# Fitting a minibinder to Perkinsus riboflavin kinase

This site on riboflavin kinase from Perkinsus posed a problem of mixed chemistry. Hydrophobic side chains lay among charged residues and loop backbone, so a binder had to cover greasy surfaces without stranding polar groups. All structures and outcomes here were computed, with no measured affinities behind them.

Target sequence: MNPAKESITRVLHLLEPPARLTGIVASGCGRGSKLLGYPTANITSDSPAVAQFLEAAETGVYLGFAQVRYAKECSASKGDREVHPTALSVGVNPSFNDVKEKLVEAYIMHQFTSDFYGTELRLLVLGRFRPELPFESIEQLKAEMKIDCDFTMHELSTERLKAFRDDALFQATSTASATPSNM

Starting binder, a helical chain of 64 residues: MSVLEQAYEEYKKIQKKKGKKPMTYEEFESFMEKQVKELSGGEEVSEEERERLILIVLHILYLK

Computed backbone of the complex, before any changes:
């Protein structure tokens, strides 16, 4: 019997308020996650908002929306620039030492055509729906990740949550105007 | 010593810390080959990439 699969209950618990995070996609992003079939973005802990969130957050799997903020001159497609459903793993994430992070890995549900290494990522975290679980195989991990992604897509399509795709965090003129000072 | 042999030694240390009986080397080799194939999506990879995937699998499943 597979206790992780059989015992997992996914129940969404919304954050009040949602967490609004911005950060730079870390070097070596997606190495392990490409191998798991989903593009991921590890956010550097340099951002005070990310650090504060991680300090308070329960470990587990969260859902929300993400947007990669490609530079205007970048040839990234319109789809690559849009806001996408995202699942997030918060916790101690097993990865190579050179990609070791402070425990936020965003699984963005879009097939990107442009690399987003070193770009600004904006991340709206809406809720948590399961704890971290041990896995006995890569097959089991991938099966659970697929269920996580399906759950995320379903919840974010509801009338209650779907509107968060248009949050002020994703607007061109929002608080992200600090970008020039960060360069 | 090969990357797989190194991974096996580390795996054994981890299992001992957890009070678990480790797989034999042959069982571990067969298990790891399956995990690497699953992680690569079944695609053929260079020996260098295979070695990296072995270490990634070890980390994901055992090092937490």
């Amino acid at each position: 019997m597979n206790p992780a699969k059989e015992s997992i209950t996914r129940v969404l618990h919304l954050l009040e308020p949602p967490a609004r995070l911005t950060g730079i996609v870390a070097s070596g992003c997606g190495r392990g996650s490409k191998l798991l079939g989903y593009p991921t973005a590890n956010i550097t802990s340099d951002s005070p908002a990310v650090a504060q969130f991680l300090e308070a957050a329960e470990t587990g799997v969260y859902l929300g929306f993400a947007q990669v903020r490609y530079a205007k001159e970048c040839s990234a497609s319109k789809g690559d620039r849009e806001v996408h459903p995202t699942a997030l793993s918060v916790g101690v994430n097993p990865s190579f030492n050179d990609v070791k992070e402070k425990l936020v890995e965003a699984y963005i549900m879009h097939q990107f055509t442009s690399d987003f290494y070193g770009t600004e990522l904006r991340l709206l975290v809406l809720g948590r729906f399961r704890p971290e679980l041990p896995f006995e195989s890569i097959e089991q991990l991938k099966a659970e990740m697929k269920i996580d992604c399906d759950f995320t897509m379903h919840e974010l399509s509801t009338e209650r949550l779907k509107a968060f795709r248009d949050d002020a965090l994703f607007q061109a003129t929002s608080t992200a105007s600090a970008t020039p000072s960060n360069m | 010593m090969s990357v797989l042999e190194q991974a096996y030694e580390e795996y054994k240390k981890i299992q001992k810390k957890k009070g678990k009986k480790p797989m034999t080397y042959e069982e571990f080799e067969s298990f790891m080959e399956k995990q690497v194939k699953e992680l690569s999506g079944g695609e053929e990879v260079s020996e260098e990439e295979r070695e990296r995937l072995i270490l990634i699998v070890l980390h994901i499943l055992y090092l937490k």

At each step, a script mutated the running best, initially the starting binder. Mutations always refer to the binder.

## Step 1: E38I and R52Y

The E38I, R52Y variant was predicted to lose affinity. E38, in helix 2, had formed a salt bridge with target K142, whereas isoleucine only packed against target I138 and E139. In helix 3, tyrosine grazed the target where R52 had made no steady contact, and the binder shifted. Losing the charge pair was a plausible cost, though neither mutation was isolated.

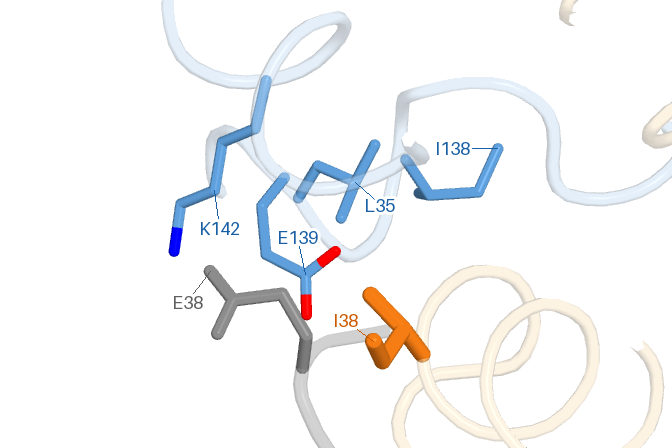
E38I near target I138, E139 and K142, with the old side chain gray, the new one orange and target residues blue. The close-ups each come from a single predicted structure, whose polar contacts are dashed; a bond that most other predictions lack is treated as absent in the text.

## Step 2: H59V and I60W

Taken together, H59V and I60W appeared to disfavor binding strongly in the model. In helix 3, H59 had rested on target P94, and I60 on target I138 and L141. No reliable pose emerged, so crowding by the bulky tryptophan remained a conjecture.

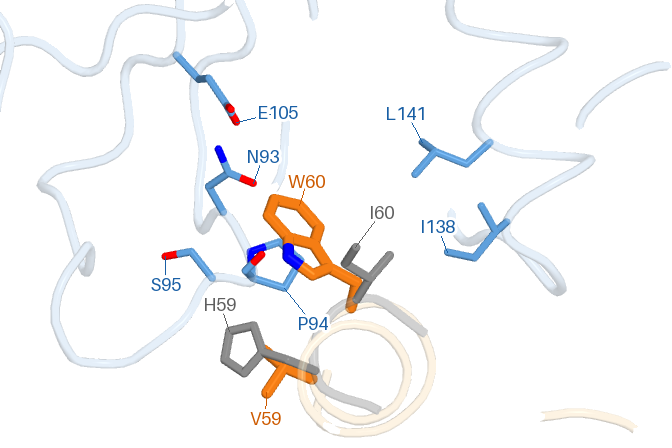
H59V and I60W, overlaid on the earlier pose, near target P94, I138 and L141.

## Step 3: L61I and K64Q

With L61I and K64Q swapped in, the binder ended up much weaker by prediction, with no trustworthy pose. L61 had lain along target F135 to I138, while the terminal K64 only brushed the target. Branching nearer the backbone at 61, or losing the charge at 64, might have been responsible.

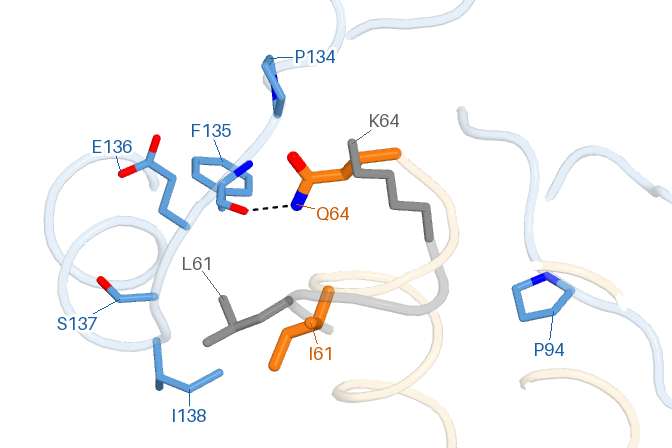
L61I and K64Q beside target P134 to I138.

## Step 4: H59Y

For H59Y, computed binding deteriorated relative to the running best. Tyrosine kept histidine's contact with target P94 and added packing and a backbone hydrogen bond to target V92. However, the pose moved, suggesting that the longer side chain fitted only at some cost elsewhere.

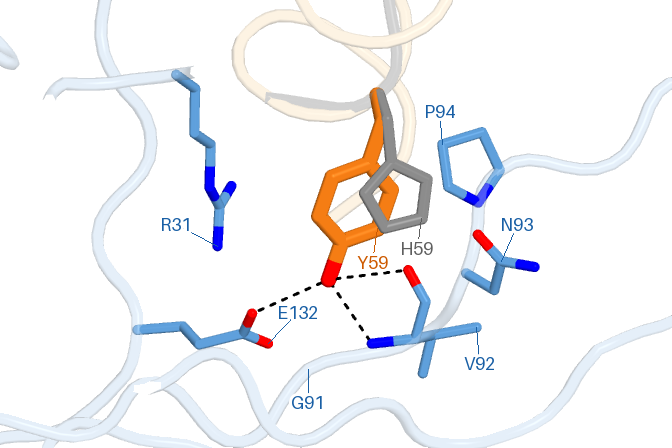
H59Y near target V92 and P94, with the old binder overlaid on the new pose.

## Step 5: I60V and L61W

I60V with L61W probably impaired binding severely, the model finding no dependable pose. Valine shortened the side chain facing target I138 and L141, while tryptophan enlarged its neighbor beside target F135 to I138. Either could have spoiled the fit of helix 3.

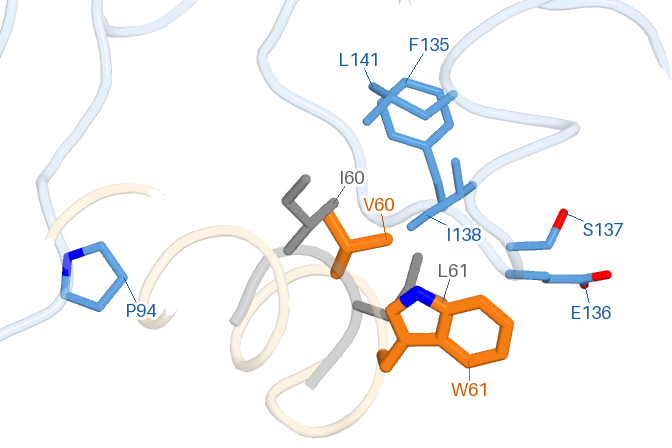
I60V and L61W near target F135, I138 and L141.

## Step 6: I56P and I60V

I56P and I60V rendered the binder far less potent in the prediction, leaving its placement uncertain. I56 had made no steady target contact, but proline lacks the backbone NH that a helix needs. Distortion of helix 3 may have compounded the shortening at 60.

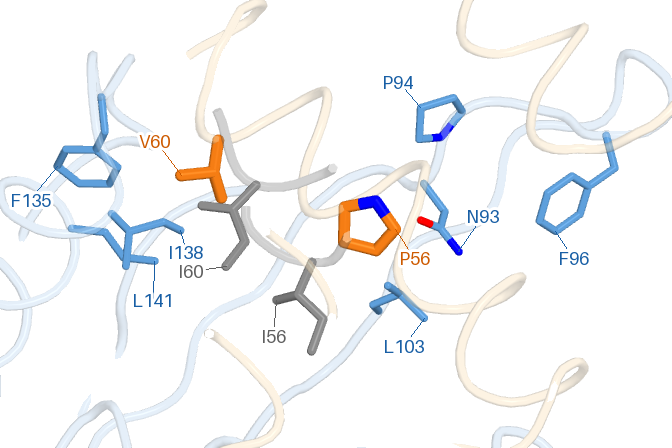
I56P and I60V near target P94, I138 and L141.

## Step 7: L55I and K64R

The L55I, K64R variant was expected to gain affinity and became the running best. In helix 3, L55 had touched only target F96; isoleucine also reached P94 and S95. Where K64 had made glancing contact, arginine formed a salt bridge with target E132 and a hydrogen bond to the backbone of target L133, a combination suited to its broad guanidinium group.

The pose also shifted. Binder Q6 met target F96, binder E43 paired with target K34, and binder I60 hydrogen-bonded to target F135, backbone to backbone. Neither mutation could take sole credit.

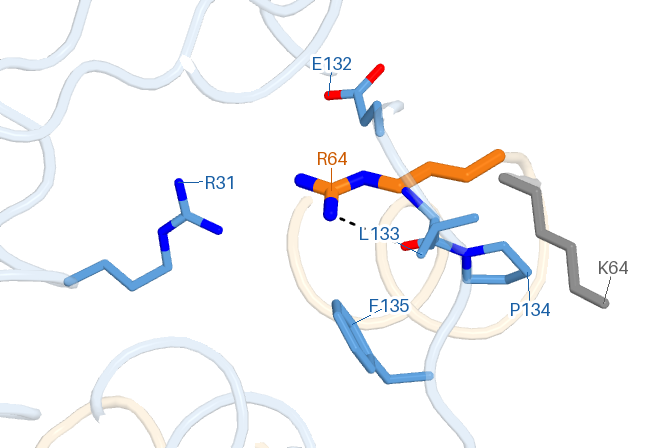
K64R near target E132, L133 and P134, with the old binder overlaid on the new pose.

## Step 8: Q6F and E43D

As a pair, Q6F and E43D appeared to disfavor modelled binding. Phenylalanine in helix 1 still touched target F96, and the shorter loop aspartate still paired with target K34. Yet the binder moved, separating I55 from target P94 and I60 from target F135, which perhaps explained the loss.

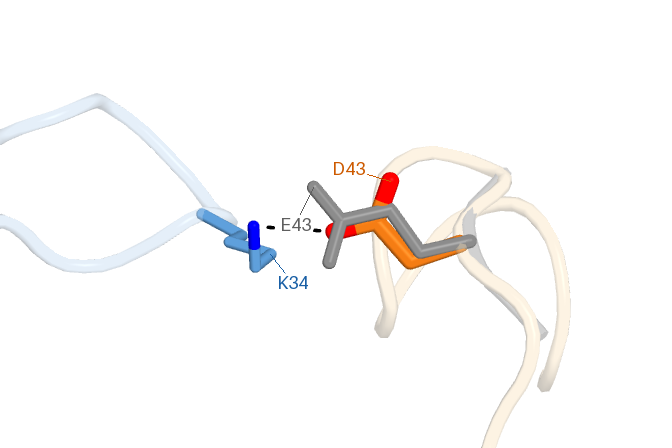
E43D and target K34, with the old binder overlaid on the new pose.

## Step 9: F31A and I60V

Swapping in F31A and I60V gave a far weaker predicted binder with no reliable pose. Binder F31, in helix 2, had only skimmed target E136, but its ring may have supported the fold. Valine again trimmed the side chain against target F135, I138 and L141, though this mutation was never tested alone.

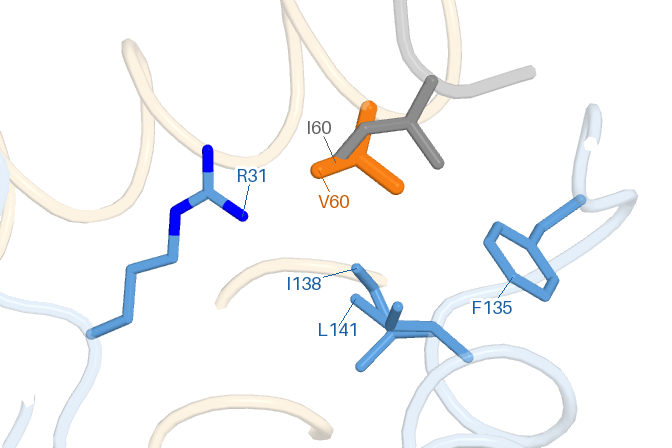
I60V near target F135, I138 and L141.

## Step 10: Q35H and R52Y

For Q35H with R52Y, predicted binding deteriorated sharply, and no convincing pose remained. Binder Q35, in helix 2, had packed against target S137 and hydrogen-bonded to the backbone of target I138, while R52 had lacked a steady partner. Histidine may have failed to reproduce that bond.

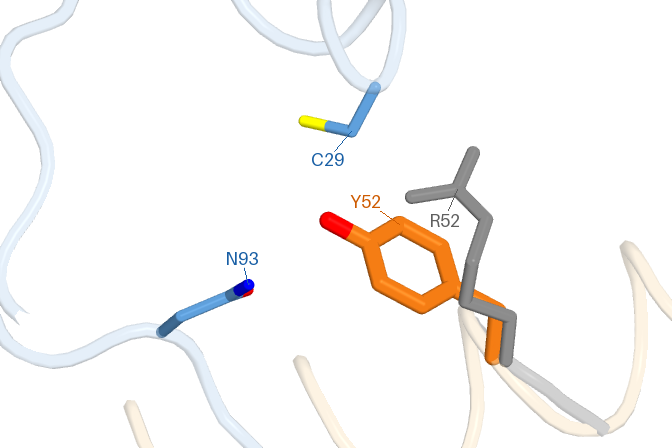
R52Y, overlaid on the earlier pose, near target C29 and N93.

## Step 11: Q6R

Q6R probably improved binding, according to the model, and was carried forward. Like glutamine, arginine packed against target F96. A cation can interact favorably with an aromatic face, although the contacts did not establish this. Binder E38 also drew near the like-charged target E139, evidently a tolerable approach.

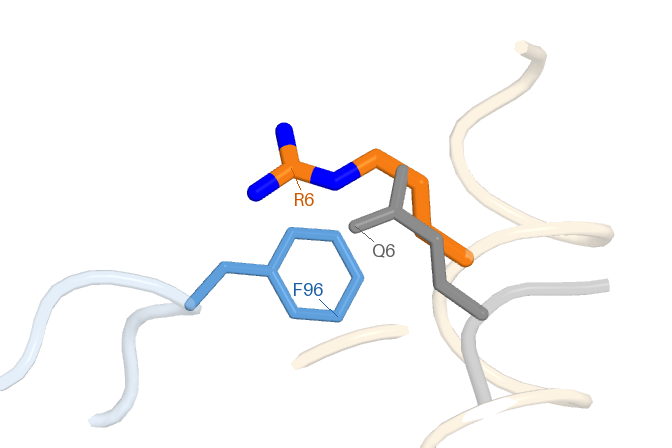
Q6R beside target F96.

## Step 12: Q35H

Q35H rendered the binder far less potent by computation, again without a credible pose. This mutation alone was therefore enough for a large loss. Glutamine's flexible amide presumably reached the backbone of target I138 in a way that the rigid imidazole could not.

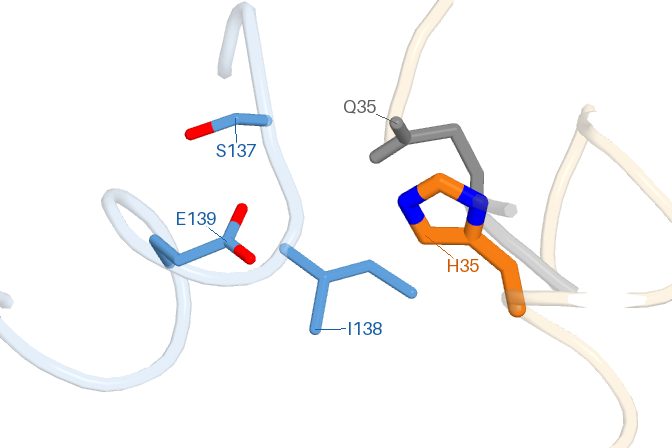
Q35H near target S137, I138 and E139.

## Step 13: L39F

The L39F variant was predicted to lose much of its affinity. In helix 2, phenylalanine kept leucine's contacts with target R31, L35 and I138 and added target K34. Elsewhere, binder E49 paired with that lysine, but binder E38 stopped packing on target K142 and binder I56 left target P94. These exchanges did not clearly explain so large a loss.

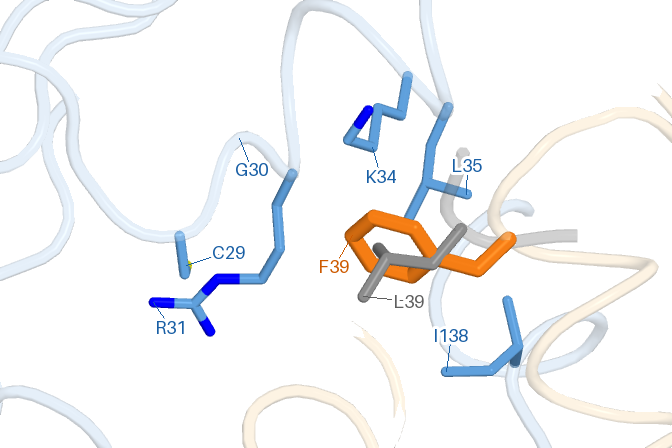
L39F among target R31, K34, L35 and I138.

## Step 14: F31D

Taken on its own, F31D appeared to disfavor predicted binding. Aspartate lost the ring's light touch on target E136, and binder R64 stopped packing against target E132. An acid may have suited this acidic neighborhood poorly, or supported the binder's helices less well.

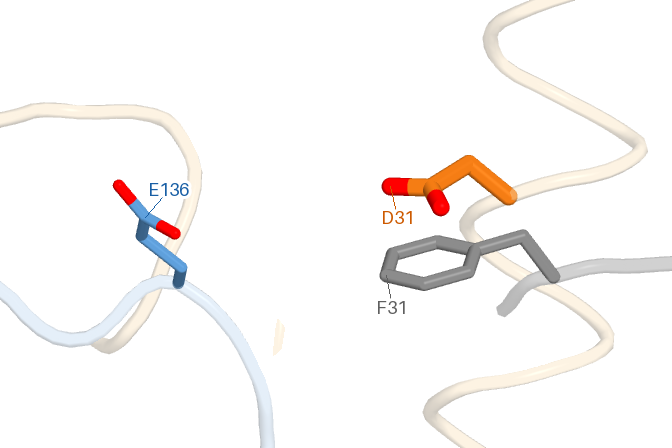
F31D near target E136.

## Step 15: V3I and I55L

With V3I and I55L swapped in, the modelled binder ended up weaker. Position 3, in helix 1, still touched target F96, but leucine at 55 gave up target S95. Binder A7 and I56 also lost contact with target F96 and P94, respectively. Side-chain shape seemed to matter along this loop, though the mutations were not separated.

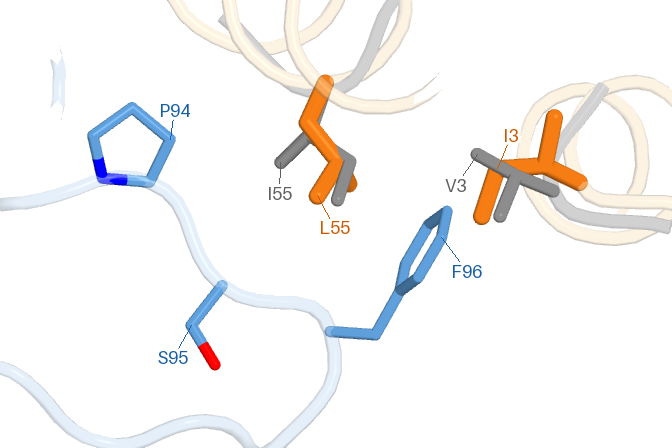
V3I and I55L beside target P94, S95 and F96.

## Step 16: L39Y and L63E

For L39Y with L63E, computed binding improved, making this the running best. Tyrosine retained leucine's packing on target L35 and I138 but not R31. Position 63, in helix 3, had no steady target contact before or after. Given the L39F result, aromatic bulk alone was an unlikely explanation. The hydroxyl or the new glutamate might have helped, but the contacts did not show how.

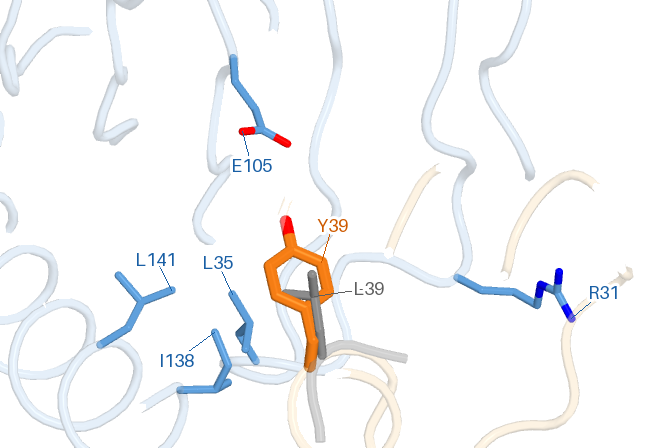
L39Y near target R31, L35 and I138.

## Step 17: Q35Y and L61Y

Q35Y with L61Y probably impaired binding greatly, as no firm pose was computed. Binder Q35 and L61 had both touched target S137. Tyrosines there may have crowded the surface, besides removing the amide that bonded to the backbone of target I138.

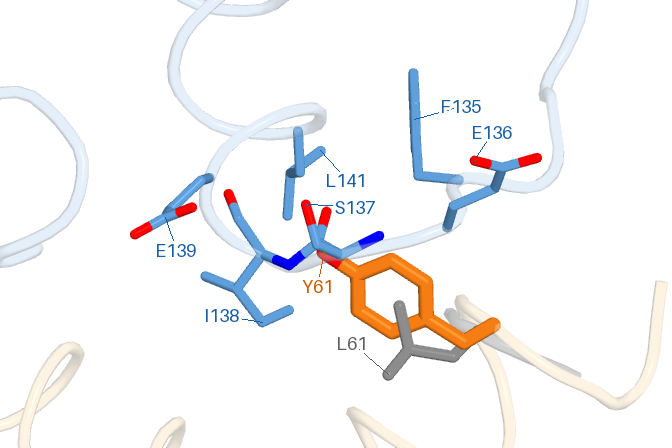
L61Y, overlaid on the earlier pose, near target E136, S137 and I138.

## Step 18: R6I

R6I rendered the binder less potent in the prediction. Isoleucine still packed against target F96, so contact alone did not explain the difference. Arginine's charge or reach seemed to offer something that hydrophobicity did not.

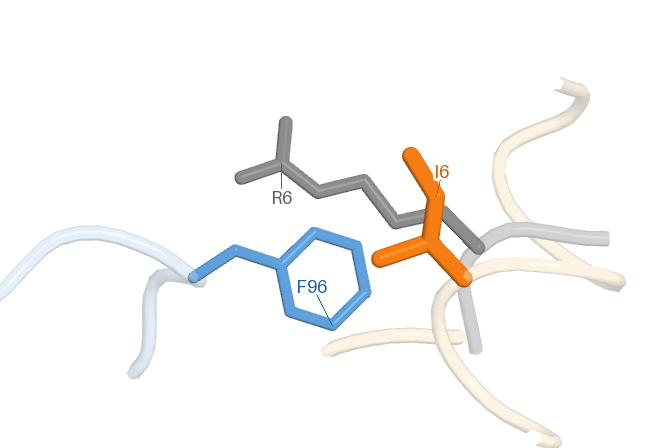
R6I beside target F96.

## The resulting design

The best design came from step 16 and carried Q6R, L39Y, L55I, L63E and K64R. Its predicted binding was far better than the start's, with a confidently modelled interface.

Final sequence: MSVLERAYEEYKKIQKKKGKKPMTYEEFESFMEKQVKEYSGGEEVSEEERERLIIIVLHILYER

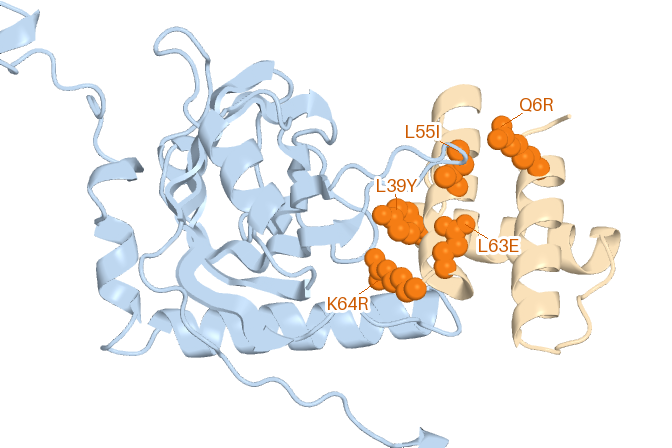
The final complex, with the target pale blue, the binder pale orange and side chains that differ from the start as orange spheres.

## What this target wanted

The predictions favored hydrophobic packing around target I138, supplied by binder Y39, V57 and I60, with the amide of binder Q35 bonding to its backbone. Along target P94 to F96, they favored arginine at binder position 6, histidine at 59 and, less certainly, isoleucine at 55. Binder R52 also ended up hydrogen-bonded to target N93 and the P94 backbone. Complementary charges completed the interface: binder E38, E43 and R64 faced target K142, K34 and E132, respectively.

The clearest things to avoid in the binder were histidine at 35, phenylalanine at 39, tyrosine at 59, aspartate at 31 and isoleucine at 6. Every variant altering I60 or L61 was also predicted to bind far worse, although each carried a second mutation.